# Antibody Fv variants against a Siphonobacter DUF4296 protein

An arginine on a loop between helices stands out in this site on the DUF4296 domain-containing protein from Siphonobacter. The starting antibody Fv meets it with both chains: the heavy chain supplies a salt bridge and a hydrogen bond to its backbone, while light-chain leucines lie against it. The neighbouring helices offer a mix of hydrophobic, polar and charged side chains.

Target sequence: MKTRLLLLLLVFGSACSNGPAPPDNLISRENMVQILTDVHLAEQRVSGLRMNTQDSSLIVFESFENKILKKYGADTGAYRVSYTYYMAHPDQFKEIYQGVIDTLTARDERARKQQHTGPDSTSRKPQ

Starting Fv: VH: QVQLVQSGAEVKKPGSSVKVSCKASGGSFYDSIISWVRQAPGQGLEYLGEVFPHLGSANYNKKFKGRVTITADKSTSTAYMELSSLRSEDTAVYYCARMTLFYSDYDSDGYYWGQGTMVTVSS VL: DVVMTQSPLSLPVTLGQPASISCRSSQSLLDSNGNTNLNWFQQRPGQSPRRLIYKVSNRDSGVPDRFSGSGSGTDFTLKISRVEAEDVGVYYCMQDLQLPLTFGQGTKLEIK

Folding the sequences together gives this model.
Amino acid sequence: MKTRLLLLLLVFGSACSNGPAPPDNLISRENMVQILTDVHLAEQRVSGLRMNTQDSSLIVFESFENKILKKYGADTGAYRVSYTYYMAHPDQFKEIYQGVIDTLTARDERARKQQHTGPDSTSRKPQ
Amino acid sequence: QVQLVQSGAEVKKPGSSVKVSCKASGGSFYDSIISWVRQAPGQGLEYLGEVFPHLGSANYNKKFKGRVTITADKSTSTAYMELSSLRSEDTAVYYCARMTLFYSDYDSDGYYWGQGTMVTVSS
Amino acid sequence: DVVMTQSPLSLPVTLGQPASISCRSSQSLLDSNGNTNLNWFQQRPGQSPRRLIYKVSNRDSGVPDRFSGSGSGTDFTLKISRVEAEDVGVYYCMQDLQLPLTFGQGTKLEIK
Repeated sequence: MKTRLLLLLLVFGSACSNGPAPPDNLISRENMVQILTDVHLAEQRVSGLRMNTQDSSLIVFESFENKILKKYGADTGAYRVSYTYYMAHPDQFKEIYQGVIDTLTARDERARKQQHTGPDSTSRKPQ
Repeated sequence: QVQLVQSGAEVKKPGSSVKVSCKASGGSFYDSIISWVRQAPGQGLEYLGEVFPHLGSANYNKKFKGRVTITADKSTSTAYMELSSLRSEDTAVYYCARMTLFYSDYDSDGYYWGQGTMVTVSS
Repeated sequence: DVVMTQSPLSLPVTLGQPASISCRSSQSLLDSNGNTNLNWFQQRPGQSPRRLIYKVSNRDSGVPDRFSGSGSGTDFTLKISRVEAEDVGVYYCMQDLQLPLTFGQGTKLEIK
């Protein structure tokens, strides 16, 4: 998709390495983890709303996505380019996705601890 | 600071209609759900319906069989609820409530309620 | 429609004593995302309702920590660890899993 940006980076680079250079506006892996974590929360929020059409759900989701990108100082273009780049680099994408899982898991564990009020947390009926 | 200010009390005859307004200030009107709930004297809470101002679409409680129309005016940040074919049983306080649409529920403003509008239906 | 049933409907309490209100739904309130869509509202005399608890156990901003919620599936509880005079009012559970949104009958908390 955005190989033109990679070719531009190669023109400016003085040392060659294996594979093309990343685009200039690449969002860091750390910020991609945070952005995609919040995108996942946004997807869950939209799926829990009482929306009757896919178009309505998409409109609301796009509003959330814009707020997420603004939070991390990113624009839609940088996000799309970065997503495409990382998808083309499976090892890096796997690390990002694992980071998202770890972040969501840590968030759920903190929330569970804050909601428990006693020592009886180990005795439970089926949910 | 989210505020919802409703129109004043109304006295109506059976068979007529009432339209209650709910003006929102603070926060984003587009990024909310505006719900309507009523409370008959000495009784509990009953959901009428809701509107999504961003979408312009509404959901209704089918109990009212099409007597309720809920709309939003984005230019004035005002939601409206109109109840037609009024009966004495429709005598109640009518509330609007706003839920902020945010992607994380843990950061939400919660439900913020208007002050209520008394609608009395009597001959 | 999901039927929400509260007990007790009237709850006289001595100041400083704990209070407990039960809510039961006619079906599970668990959604496909793993959230349980049960809320608690308080209505003080002459006032509009306010939300205390969402998703079973999460307190809204500004709600004192003496309020706590628990439960799963179809059975839920609101607890007040030490009742204060300002806690007088009617408490409602509400489900927002599916339309129409439905409330319990309300529990009137009074100081005896």

All structures and binding outcomes here are computational estimates, and none has been measured. Binder residues carry the prefix H: (heavy chain) or L: (light chain), and residues without a prefix belong to the target. Numbering runs sequentially along each chain and follows no antibody scheme. Each variant is made from the current lead and compared with it, beginning with the starting Fv.

## 1. H:Leu101 to Gly

H:Leu101, in CDR-H3, rests against the target's Leu49 and Phe64. Its replacement with glycine is predicted to be strongly deleterious.

The variant cannot be placed on the target with confidence. Glycine removes the hydrophobic side chain and makes the backbone more flexible, and either effect could explain the loss. The starting Fv remains the lead.

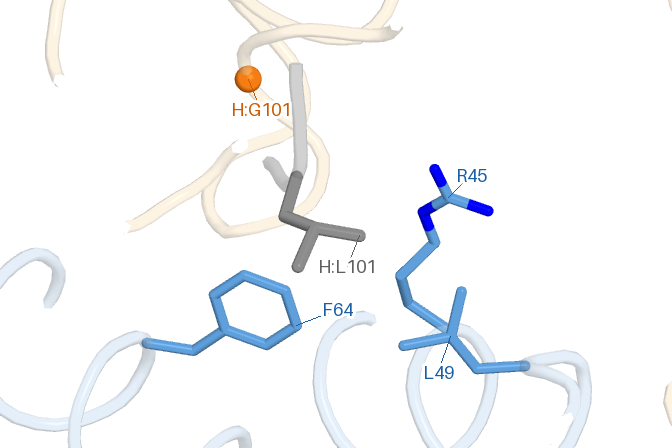
H:Leu101 to Gly, overlaid on the lead's pose near Arg45, Leu49 and Phe64, with the old side chain in gray, the new residue in orange and the target's residues in blue. In every panel, a dashed line is a polar contact in that particular model; only those that persist from model to model count as bonds in the text.

## 2. H:Phe102 to Tyr

The next CDR-H3 residue, H:Phe102, hydrogen-bonds to Arg45 through its backbone. Tyrosine, which adds a hydroxyl to the ring, is predicted to be neutral.

The pose shifts, but the bond to Arg45 survives, probably because a backbone contact asks little of the side chain. The lead keeps phenylalanine.

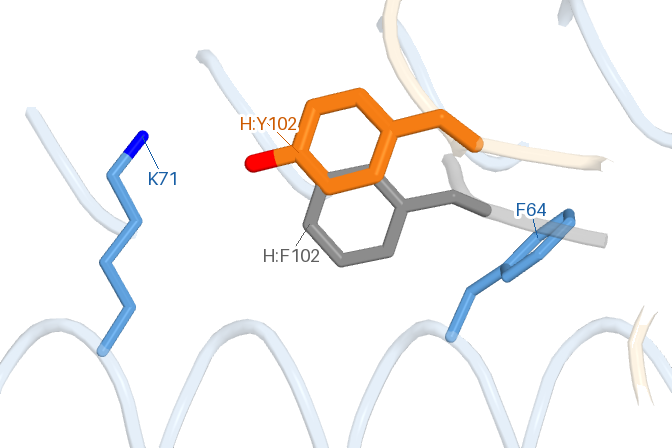
H:Phe102 to Tyr, with the target's Phe64 and Lys71.

## 3. H:Leu101 to His

This variant puts histidine where H:Leu101 meets Leu49 and Phe64. The predicted effect is strongly deleterious.

No reliable pose emerges. Histidine has bulk, but its flat, polar ring is likely a poor match for a hydrophobic patch that accommodates a branched aliphatic side chain. Leucine stays.

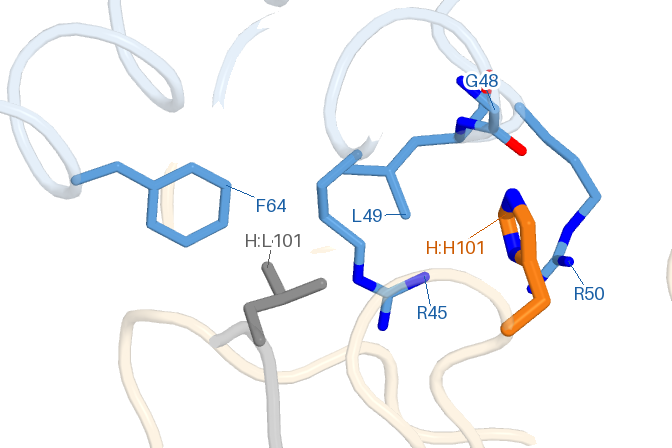
H:Leu101 to His, overlaid on the lead's pose beside the target's Arg45, Gly48, Leu49, Arg50 and Phe64.

## 4. H:Asp31 to Phe

In CDR-H1, H:Asp31 forms a hydrogen bond with Ser63 and a salt bridge with Lys67, both on a target helix. Replacing it with phenylalanine is predicted to be strongly deleterious.

The modelled complex is too uncertain to show new contacts. A phenylalanine side chain can make neither of the polar interactions, and their loss is a plausible cause. The lead is unchanged.

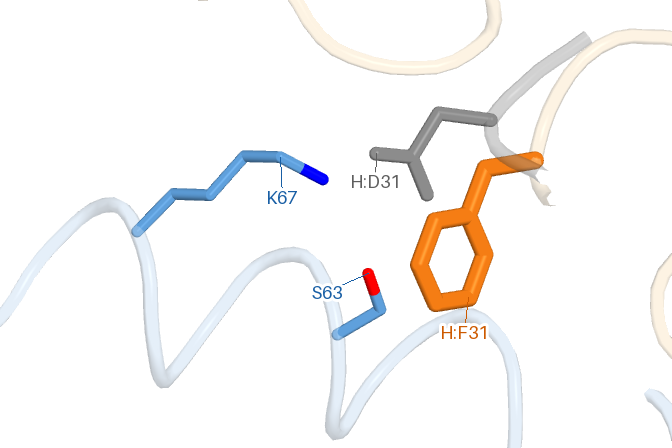
H:Asp31 to Phe, overlaid on the lead's pose next to the target's Ser63 and Lys67.

## 5. H:His54 to Leu

H:His54, in CDR-H2, lies against the target's Ile59. Leucine at this position is predicted to be beneficial.

The new side chain touches Val60 as well as Ile59. The pose shifts, and H:Asp31 also comes to rest against Lys67. An aliphatic side chain probably suits this nonpolar stretch of helix better than an imidazole does, though the shift may contribute. This variant becomes the current lead.

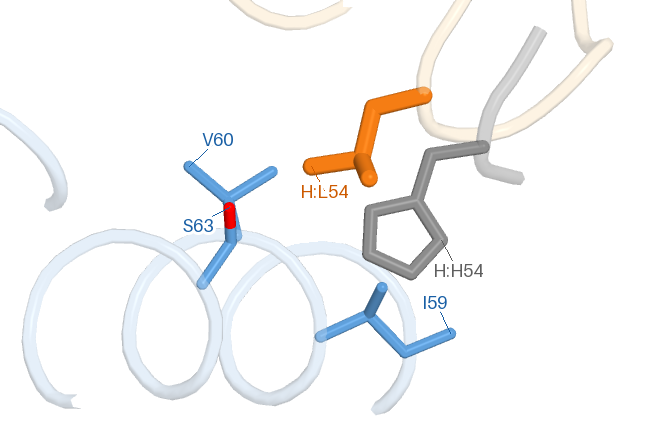
H:His54 to Leu, with the target's Ile59, Val60 and Ser63.

## 6. H:Leu101 to Glu

In the current lead, H:Leu101 contacts Leu49 and Phe64, and its backbone hydrogen-bonds to Arg45. A glutamate here is predicted to be deleterious.

The glutamate finds no stable partner, even with arginines in the site. In the altered pose H:Phe52 reaches Val60, but H:Tyr103 loses its packing against Asp38 and Ala42. The likely problem is the cost of burying a carboxylate against hydrophobic residues. The replacement is dropped.

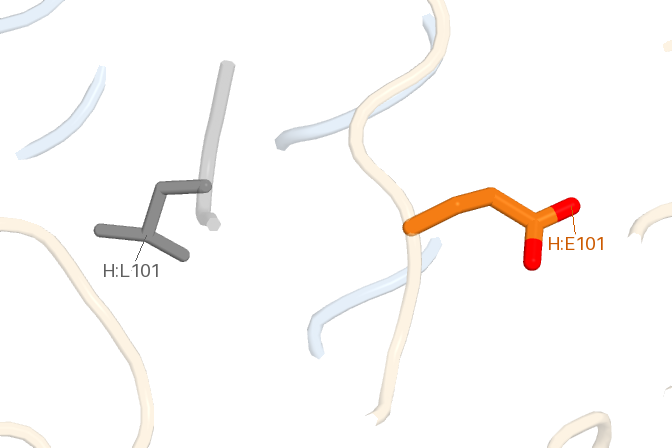
H:Leu101 to Glu, with the lead overlaid on the variant's pose and no target residue near enough to draw.

## 7. H:Tyr106 to Arg

H:Tyr106, in CDR-H3, touches Arg107 in the starting complex but has no consistent target contact in the current lead. Exchanging it for arginine is predicted to be neutral.

The pose moves, and arginine likewise makes no lasting contact. The position seems peripheral enough in this lead to accept quite different chemistry. Tyrosine is retained.

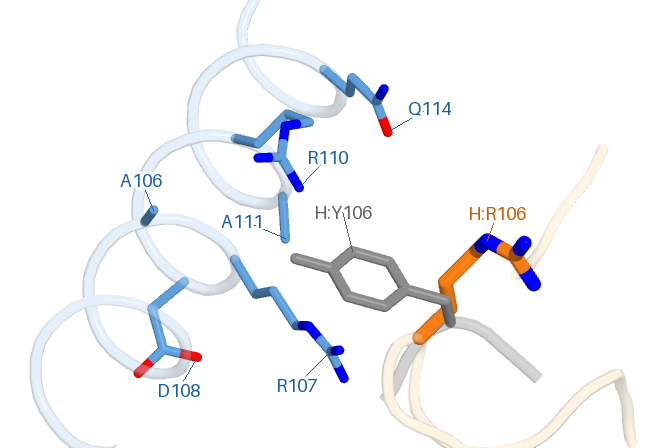
H:Tyr106 to Arg, with target residues including Arg107, Asp108, Arg110 and Ala111.

## 8. H:Phe52 to Leu

The ring of H:Phe52, in CDR-H2, sits against Met51 on the target's loop. The prediction for the smaller leucine is neutral.

Leucine keeps the Met51 contact through a shift in pose, which suggests that a hydrophobic side chain is enough here and need not be aromatic. The lead keeps phenylalanine.

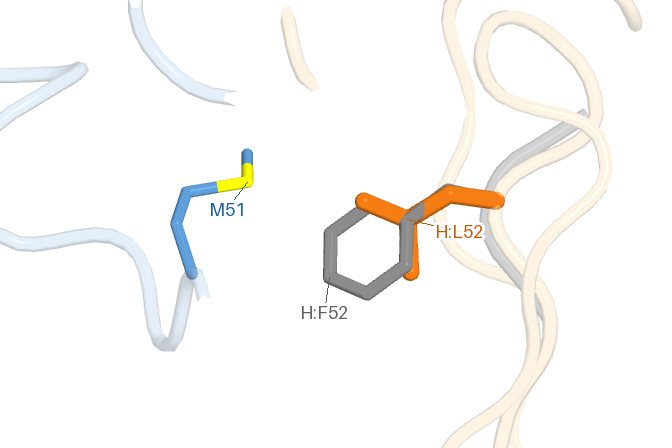
H:Phe52 to Leu, with the target's Met51.

## 9. L:Leu99 to Glu

L:Leu99, in CDR-L3, only grazes Arg50, the target's loop arginine. Its replacement with glutamate is predicted to be beneficial.

The glutamate lies along Arg50 and forms a salt bridge with it, while elsewhere H:Asp31 loses its packing against Lys67. Turning a marginal nonpolar contact into a charge pair probably outweighs that loss. The variant becomes the current lead, carrying H:Leu54 and L:Glu99.

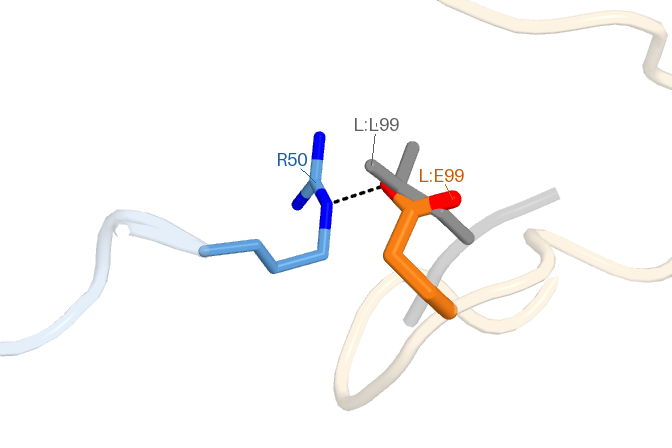
L:Leu99 to Glu, with the target's Arg50.

## 10. H:Asp31 to Tyr

H:Asp31 now engages the target through its salt bridge with Lys67. Tyrosine in its place is predicted to be beneficial.

The salt bridge is gone, but tyrosine hydrogen-bonds to Ser63 and packs against Phe64 and Lys67, so a negative charge is evidently not essential. The contrast with phenylalanine in variant 4 suggests that a ring here needs a polar group as well. That variant was made on a different lead, however, so the comparison does not isolate the hydroxyl. H:Tyr31 joins H:Leu54 and L:Glu99 in the current lead.

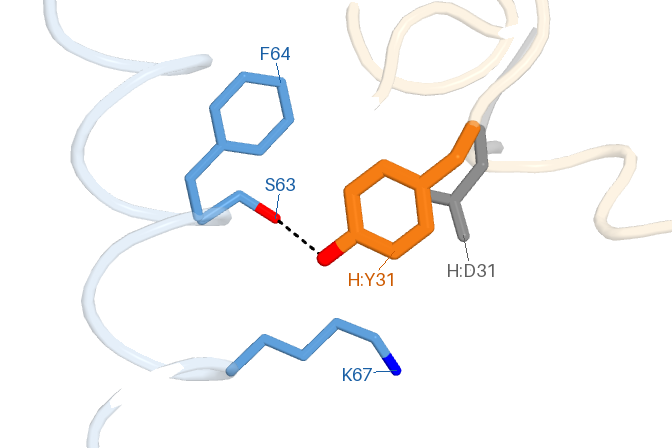
H:Asp31 to Tyr, with the target's Ser63, Phe64 and Lys67.

## 11. H:Phe102 to Tyr

In this lead H:Phe102 rests against Phe64 and Lys67, which H:Tyr31 also touches. The replacement with tyrosine is now predicted to be strongly deleterious.

H:Tyr102 instead contacts Pro126 and bonds to Arg45 through its backbone. H:Tyr31 loses its Ser63 hydrogen bond and its Phe64 contact, and the backbone of H:Thr100 loses its bond to Arg45. The same replacement was predicted to be neutral in variant 2, when the ring was not packed on this helix. The hydroxyl may no longer fit once H:Tyr31 shares that surface. Phenylalanine stays.

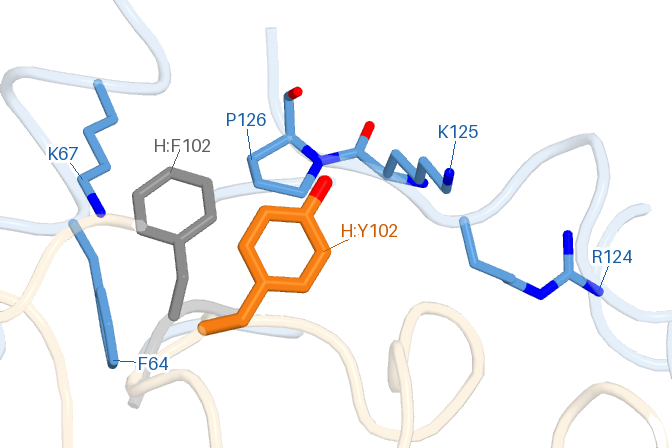
H:Phe102 to Tyr, with the target's Phe64, Lys67, Arg124, Lys125 and Pro126.

## 12. H:Asp105 to Asn

H:Asp105, in CDR-H3, has no persistent contact with the target. Asparagine, similar in shape but uncharged, is predicted to be deleterious.

Asparagine makes no stable contact either, so the contacts do not explain the result. The lead keeps aspartate.

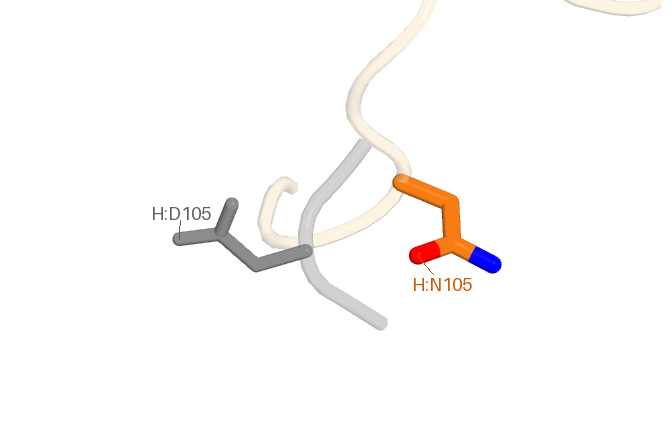
H:Asp105 to Asn, with the lead overlaid on the variant's pose and no target residue within drawing range.

## 13. H:Leu101 to Glu

H:Leu101 now touches Val60 along with Leu49 and Phe64, and its backbone still bonds to Arg45. On this lead, glutamate is predicted to be strongly deleterious.

No dependable pose is obtained. The penalty is larger than in variant 6, perhaps because the position is now more enclosed by hydrophobic residues and a charge is harder to accommodate. Leucine is kept.

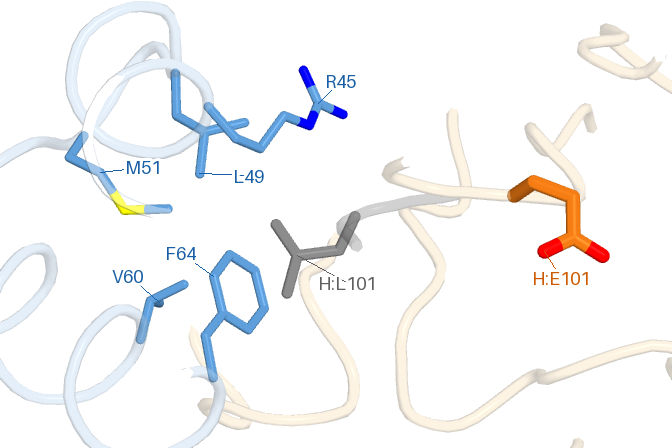
H:Leu101 to Glu, overlaid on the lead's pose among the target's Arg45, Leu49, Met51, Val60 and Phe64.

## 14. H:Asp105 to Ser

Here the smaller, uncharged serine replaces H:Asp105, which has no regular partner on the target. The variant is predicted to be strongly deleterious.

Serine gains no stable contact, and the pose shifts. H:Tyr31 comes away from Phe64, and H:Leu101 loses both its Val60 contact and its backbone bond to Arg45. Together with the asparagine result, this suggests that aspartate acts indirectly, perhaps through its charge or by supporting the shape of CDR-H3. The replacement is not carried forward.

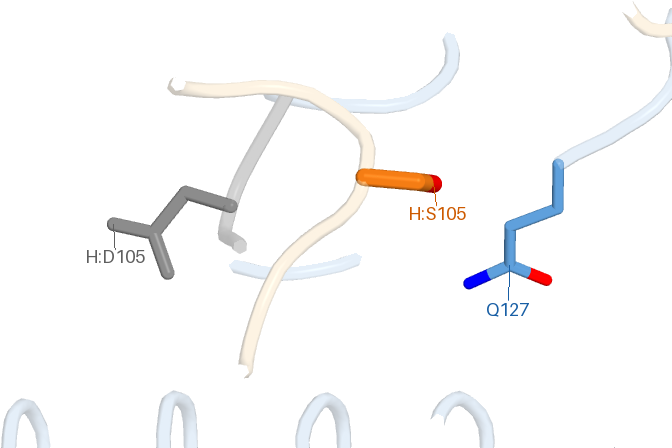
H:Asp105 to Ser, with the lead overlaid on the variant's pose near the target's Gln127.

## The best design

Variant 10 ranks highest, combining H:His54 to Leu, L:Leu99 to Glu and H:Asp31 to Tyr. Together these replacements are predicted to be strongly beneficial relative to the starting Fv, although confidence in the modelled interface is only moderate.

Final Fv: VH: QVQLVQSGAEVKKPGSSVKVSCKASGGSFYYSIISWVRQAPGQGLEYLGEVFPLLGSANYNKKFKGRVTITADKSTSTAYMELSSLRSEDTAVYYCARMTLFYSDYDSDGYYWGQGTMVTVSS VL: DVVMTQSPLSLPVTLGQPASISCRSSQSLLDSNGNTNLNWFQQRPGQSPRRLIYKVSNRDSGVPDRFSGSGSGTDFTLKISRVEAEDVGVYYCMQDLQEPLTFGQGTKLEIK

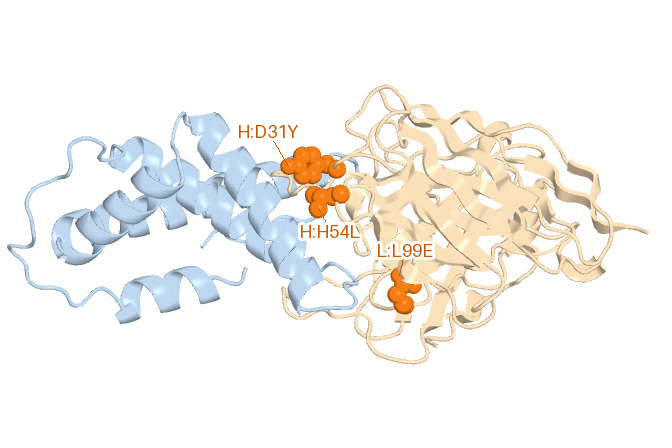
The whole final complex, with the target in pale blue, the binder in pale orange and the side chains that differ from the start as orange spheres.

## What this target wants from a binder

Around Arg50, the predictions favor acidic partners. H:Glu50 and L:Glu99 form salt bridges with it, supported by hydrogen bonds from H:Asn59 and the backbone of L:Asp96 and by packing from L:Leu101.

Across Leu49, Met51, Ile59, Val60 and Phe64, they favor hydrophobic side chains: H:Leu101, H:Leu54 and H:Leu55, with either phenylalanine or leucine at H:52. Where Ser63 and Lys67 border Phe64, they favor H:Tyr31, which both packs and hydrogen-bonds, alongside the plain ring of H:Phe102. H:Tyr103 bonds to Asp38 and packs broadly between the helices, and L:Asn33 bonds to Gln44 and Ser47, but no variant tests either position.

The replacements to avoid, on these predictions, are glycine, histidine or glutamate at H:101, phenylalanine at H:31 (tested only on the starting Fv), and tyrosine at H:102 once that ring packs against Phe64 and Lys67. They also favor keeping H:Asp105, even though it makes no steady contact with the target.